Q: A histidine, exposed where a helix gives way to a loop, stands out at this site on the Variable large protein from Actinoplanes. What does a binder need here?

The target sequence is: MAGFDKGTAGACTVADQATHGEEGRDLDLATARDIVTFGKTSKSTIITAATEVLNSSVARAQAAAGEPNEAVLTAEVSSAILKVQTVCKDTEAVKASITTPSTVSDSEDATPGTVTDTKAN

The starting design, a 67-residue minibinder, is: MSELERELERLDRLEKKFKRRIRKAYRKAEEKGDKELMEELEKAFKEFSSNLKEFREIREKEEEEEE

Structure prediction before any mutation:
Amino acid sequence: MAGFDKGTAGACTVADQATHGEEGRDLDLATARDIVTFGKTSKSTIITAATEVLNSSVARAQAAAGEPNEAVLTAEVSSAILKVQTVCKDTEAVKASITTPSTVSDSEDATPGTVTDTKAN
Amino acid sequence: MSELERELERLDRLEKKFKRRIRKAYRKAEEKGDKELMEELEKAFKEFSSNLKEFREIREKEEEEEE
């Protein structure tokens, strides 16, 4: 995934593995934890946001271990992984949301209101 | 077979696997007569199905918008 920082690339790779059933991955708690771990180091604001929602779902499912509603909360974790993968597939939005020290420094003087629709040909 | 078609087939398998897990939990709740939990499981399944449908639609739109 060219142009992704390490955290973003890791989160999206694991989410893709989970939805494809690759590398022993599944839509489960263990896989979700790995996605969250990568998301904590992500420089993409939309990946960070999606993985924070996933992290909340994981925390609730862990707290519900052995309780009657565990299956509901585990299903919510599965849904949240799918949401992360959905965000990851919008690679242009992910790249646009990545902040870097160079970009931040240069952006301070950037004029707002330019181009909103540079559509690819 | 296109890459999109392969991806969609894998998502169908994933949905079936998820459905089996929820159905199993639903039957356990039914055995206990826990109707509130049964309703929560139904909502969780519907939410997952809706999210999966949304993901499929996004992928299909991206393929239609090829250059």

A: All the structures and binding outcomes that follow are computed predictions, and none is a measurement. The binder's first helix meets that histidine, H20, and the target's D26, L27 and A75. Its second runs along the target from P68 to K89. Each mutant is compared with the parent, the best design up to that point.

Q: What happens with L to T at position 14 and F to L at position 48?

A: The pair is predicted to be strongly deleterious. In the parent, L14 rests on the target's L27, and F48 covers its S78, S79 and L82. The mutant has no reliable pose. Both substitutions shrink hydrophobic side chains, which may loosen the interface, but their effects cannot be separated.

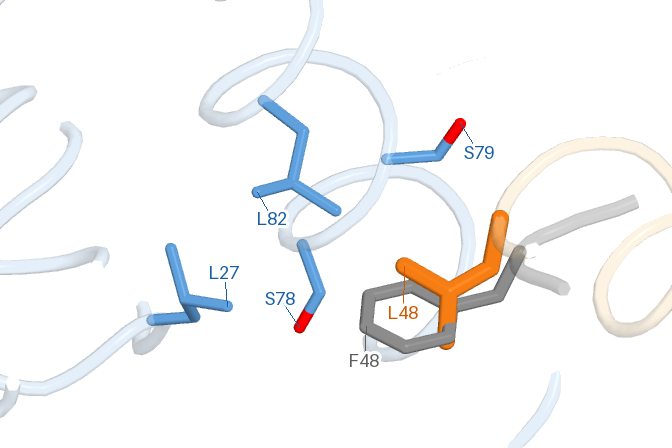
F to L at position 48 near the target's L27, S78, S79 and L82, with the old side chain gray, the new one orange and target residues blue. The close-ups each come from a single predicted structure, whose polar contacts are dashed; the text goes by what most predictions agree on, which may be fewer bonds.

Q: And L to E at position 37, again with F to L at position 48?

A: Predicted binding is far weaker, and the pose is again uncertain. The parent's L37 lies against the target's P68 and N69, where a charge may be unwelcome. Losing the F48 ring is common to both mutants, making it a suspect, though neither isolates it.

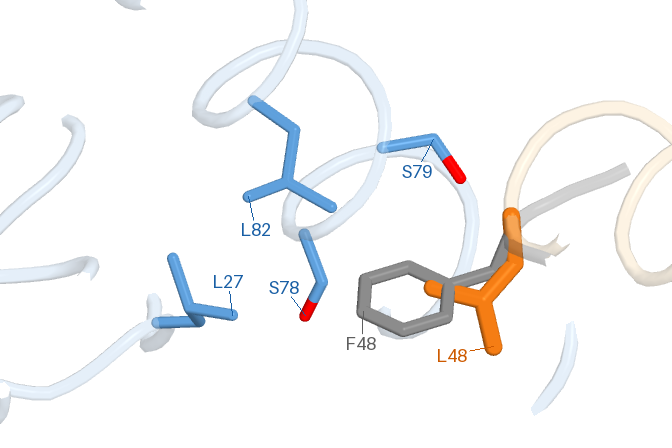
F to L at position 48, with the target's L27, S78, S79 and L82.

Q: How about A to R at position 25?

A: It ranks worse. The alanine only grazes the target's A71, while arginine presses against it. The added contact may not repay the cost of crowding a charged group beside a methyl.

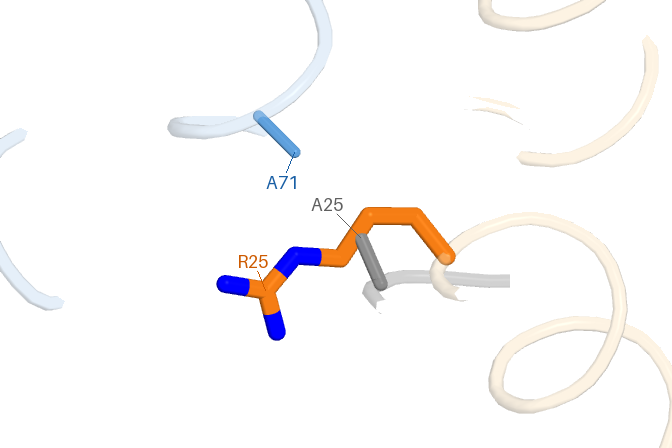
A to R at position 25, beside the target's A71.

Q: E to S at position 67?

A: This is predicted to be neutral. Neither residue, at the binder's tail, keeps in contact with the target.

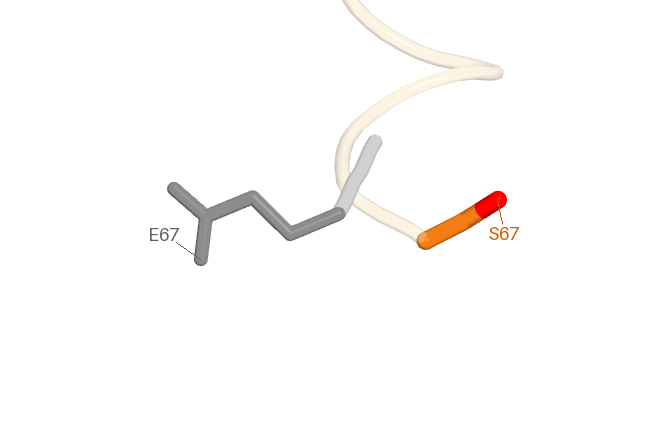
E to S at position 67, with the old binder laid onto the new pose and no target residue close enough to draw.

Q: What does F to L at position 55 do?

A: It brings a predicted gain and becomes the parent. Phenylalanine contacts the target's Q85, T86 and K89; leucine contacts L82, Q85 and T86. The target's K89 now meets the binder's I58 and forms a salt bridge with E62. The smaller side chain may let these helices settle together.

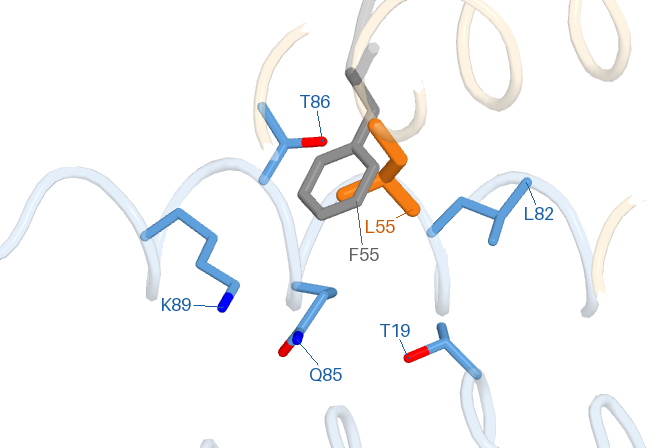
F to L at position 55, among the target's T19, L82, Q85, T86 and K89.

Q: F to E at position 18?

A: Predicted binding is much stronger, and the substitution is kept. Both side chains lie on the target's A75. The binder's R21 and I22 now reach the target's T74 and A71, although its E47 and N51 lose contacts with S79. Perhaps the rigid ring held the first helix away, and a flexible chain lets it approach.

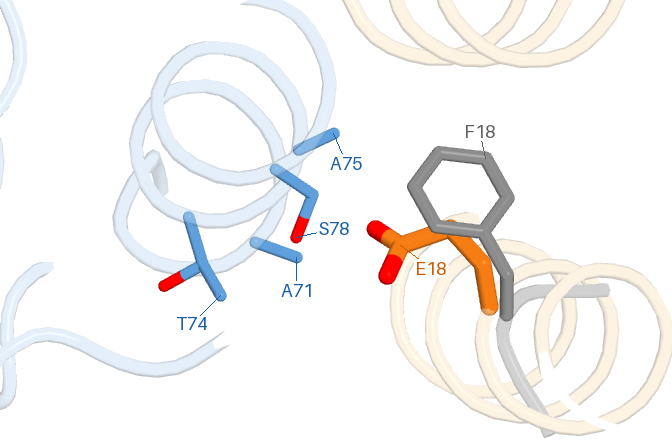
F to E at position 18, with the target's A71, T74, A75 and S78.

Q: E to N at position 47?

A: The ranking hardly moves, so the parent stays. Glutamate's salt bridge to the target's K83 gives way to a glancing contact with S79, while the binder's N51 leaves K83 and hydrogen-bonds to the S79 backbone. The bridge seems dispensable, or the new bond offsets it.

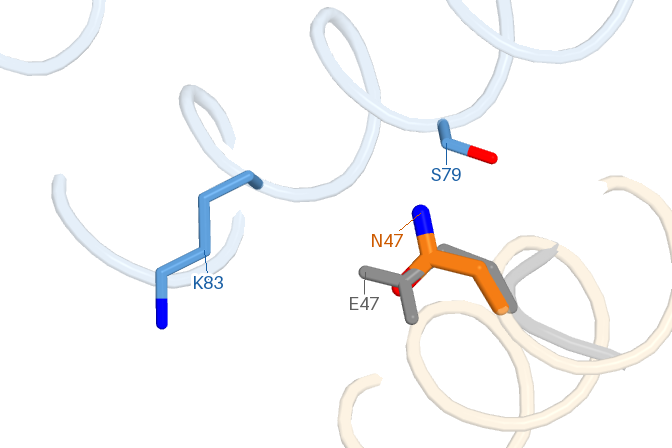
E to N at position 47, near the target's S79 and K83.

Q: What about R to Y at position 10 with E to L at position 18?

A: Together they are predicted to be beneficial, and both carry forward. Arginine touches only the target's H20, whereas tyrosine spreads across T19, H20 and G21. L18 stays on the target's A75, though the binder's R21 loses T74. The broad ring is a plausible source of the gain, but the pairing leaves that open.

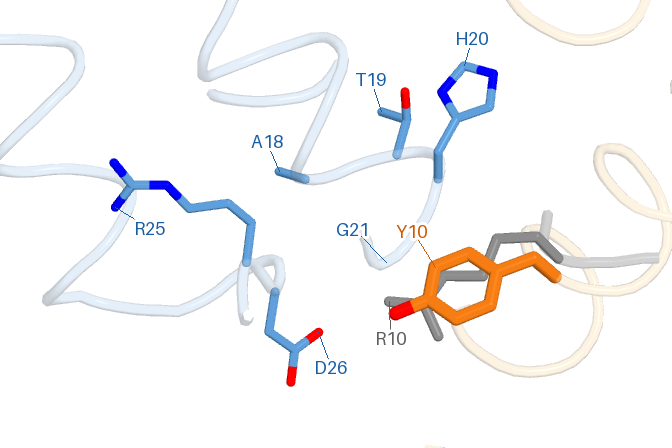
R to Y at position 10, with the target's T19, H20, G21 and neighbors.

Q: And L to E at position 18 with E to A at position 63?

A: This mutant ranks better and becomes the parent. E18 keeps the contact with the target's A75 and adds a hydrogen bond to S78, which leucine's side chain cannot make. The binder's R21 regains T74, and its R59 hydrogen-bonds to T19 and H20. Position 63 has no lasting contact either way, so E18 is the likelier cause, although an indirect effect of A63 is possible.

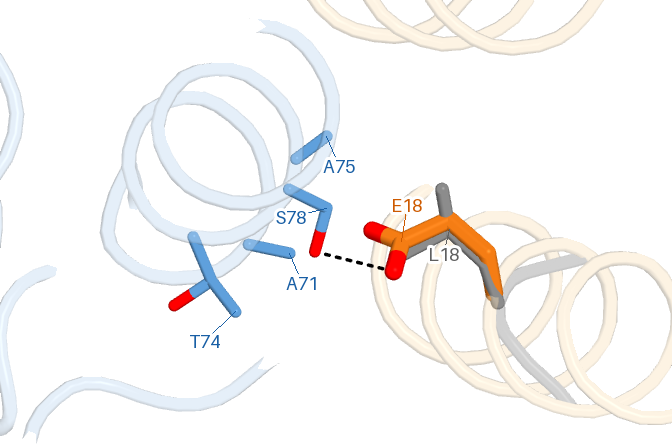
L to E at position 18, with the target's A71, T74, A75 and S78.

Q: Y to D at position 10?

A: That is a predicted loss. Aspartate touches only the target's H20, giving up T19 and G21. The binder's L14 picks up T19, but that apparently cannot replace the ring's coverage.

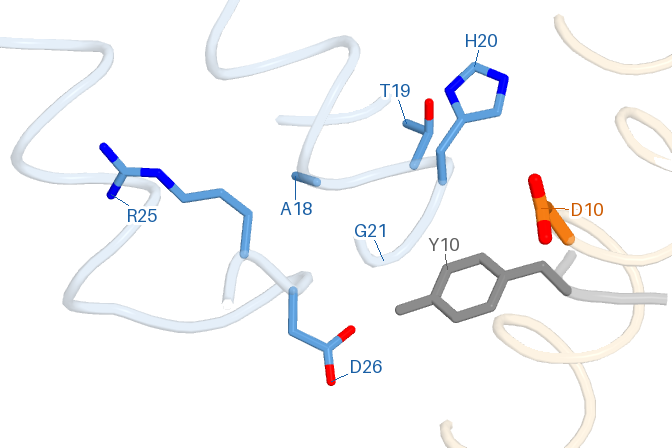
Y to D at position 10, with the target's T19, H20, G21 and neighbors.

Q: E to Y at position 15?

A: Predicted binding is essentially unchanged. Neither side chain engages the target steadily, so the ring has nothing to cover.

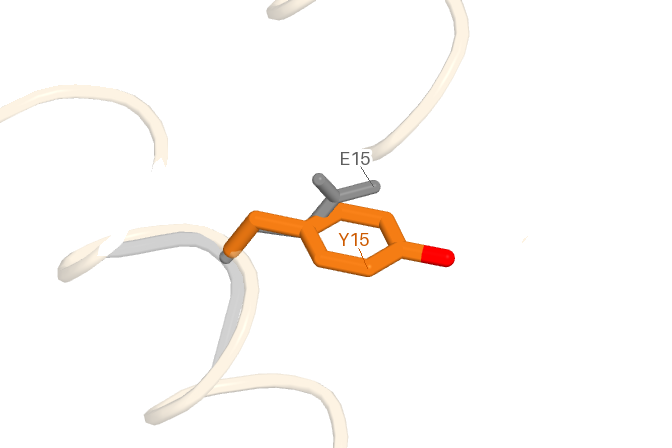
E to Y at position 15, with no target residue close enough to draw.

Q: What comes of E to Q at position 7 and L to Y at position 37?

A: The predicted loss is large. Q7 preserves glutamate's packing and hydrogen bond with the target's H20. Y37 keeps P68 and N69, hydrogen-bonds to their backbone and reaches V72. However, the binder's E18 loses its bond to S78, I22 loses A71 and E40 loses V72. The bulky ring may displace its neighbors, though Q7 could contribute.

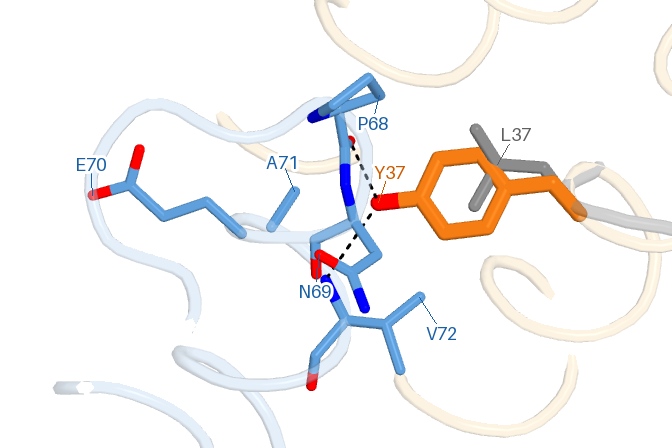
L to Y at position 37, against the target's stretch from P68 to V72.

Q: E to D at position 7?

A: It ranks about level with the parent and is not kept. Aspartate still touches and hydrogen-bonds to the target's H20, so the shorter reach seems sufficient.

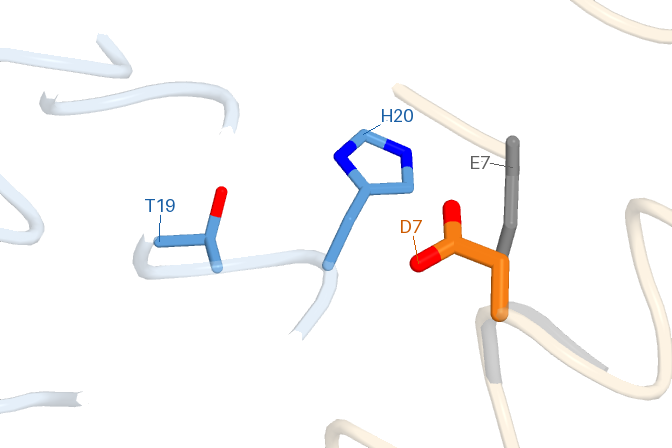
E to D at position 7, beside the target's T19 and H20.

Q: R to F at position 59?

A: Predicted binding is stronger, making this the parent. Arginine has a salt bridge to the target's D16 and hydrogen bonds to T19 and H20. Phenylalanine gives these up, stays against H20 and also contacts K89. A ring against histidine and lysine's hydrocarbon stem may be worth more than polar bonds that compete with water, and it removes a positive charge near K89.

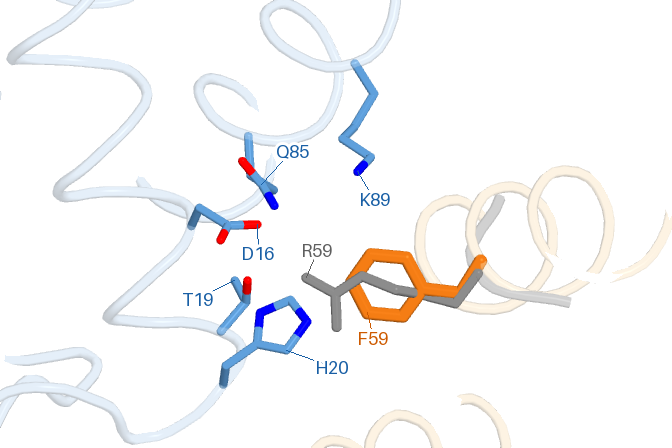
R to F at position 59, with the target's D16, T19, H20, Q85 and K89.

Q: L to S at position 37 with A to M at position 44?

A: The mutant ranks far worse. Serine lets go of the target's P68 and N69. Methionine keeps alanine's contact with V72 and extends to E76. Contacts around the target's S79 rearrange, and the binder's E18 and E47 lose their bonds to S78 and K83. Lost packing at 37, crowding at 44, or both could be responsible.

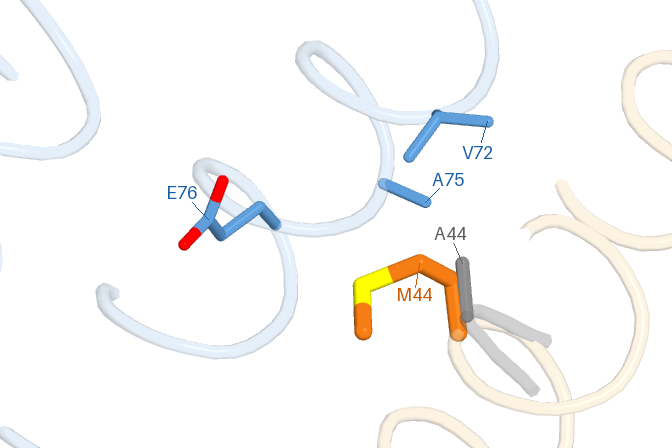
A to M at position 44, with the target's V72, A75 and E76.

Q: E to D at position 62?

A: The predicted effect is neutral, and glutamate stays. Either acid forms the salt bridge with the target's K89, whose flexibility probably absorbs the difference in length.

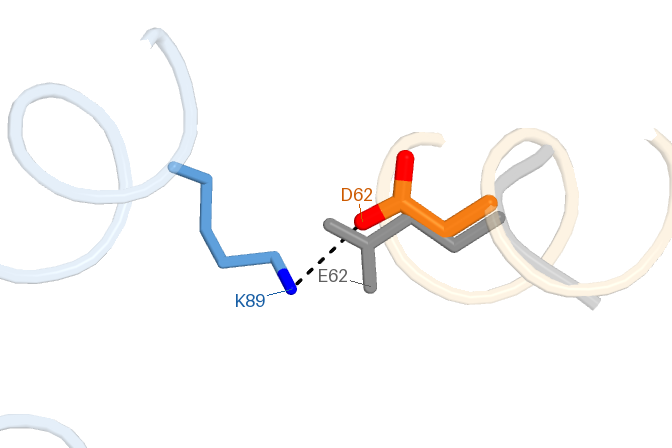
E to D at position 62, beside the target's K89.

Q: E to R at position 18 with R to Y at position 21?

A: They rank about the same as the parent and are not adopted. R18, like glutamate, lies on the target's A75 and hydrogen-bonds to S78, while Y21 loses arginine's contact with T74. Position 18 may need reach and a polar tip more than a particular charge, though the two effects could cancel.

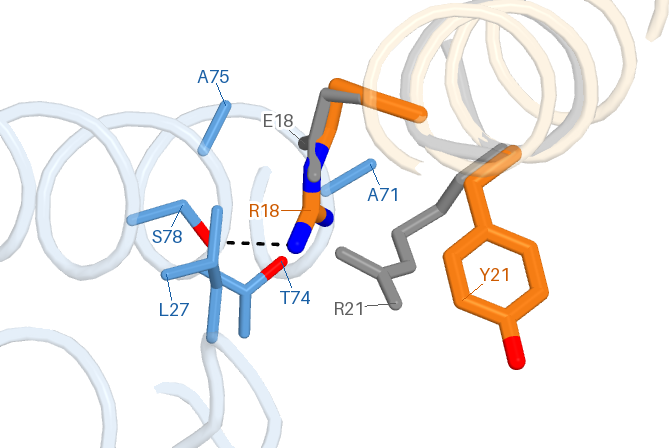
E to R at position 18 and R to Y at position 21, with the target's L27, A71, T74, A75 and S78.

Q: Which design comes out ahead?

A: The parent that gains F59 ranks best, far above the start, with a confidently predicted interface. Its new residues are Y10, E18, L55, F59 and A63.

Its sequence is: MSELERELEYLDRLEKKEKRRIRKAYRKAEEKGDKELMEELEKAFKEFSSNLKELREIFEKEAEEEE

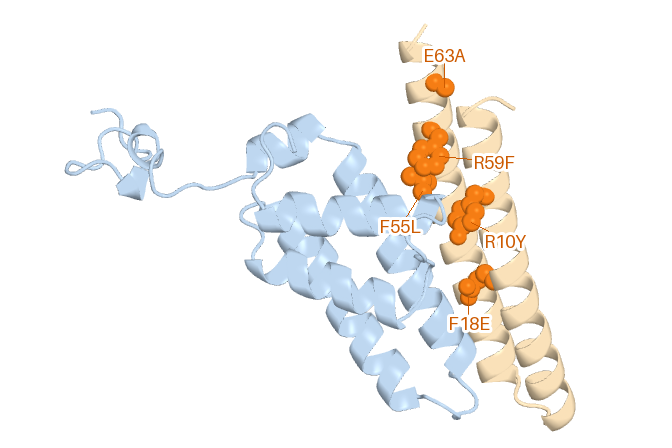
The final complex, with the target pale blue, the binder pale orange and side chains that differ from the start as orange spheres.

Q: What does this target want from a binder?

A: The predictions favor aromatic rings at binder positions 10 and 59 around the target's H20, with a hydrogen-bonding partner at 7. They favor a flexible, polar-tipped side chain at 18, over the target's A75 and S78, and leucine at 55, where an acid of either length at 62 can then pair with the target's K89.

The binder's L14, L37, A44 and F48 form a largely hydrophobic strip that seems best preserved. Every mutant altering it shows a large predicted loss, although each carries two substitutions. The predictions also argue against phenylalanine at 18 or 55, aspartate at 10 and arginine at 25, and extra contacts alone are no assurance of a better rank.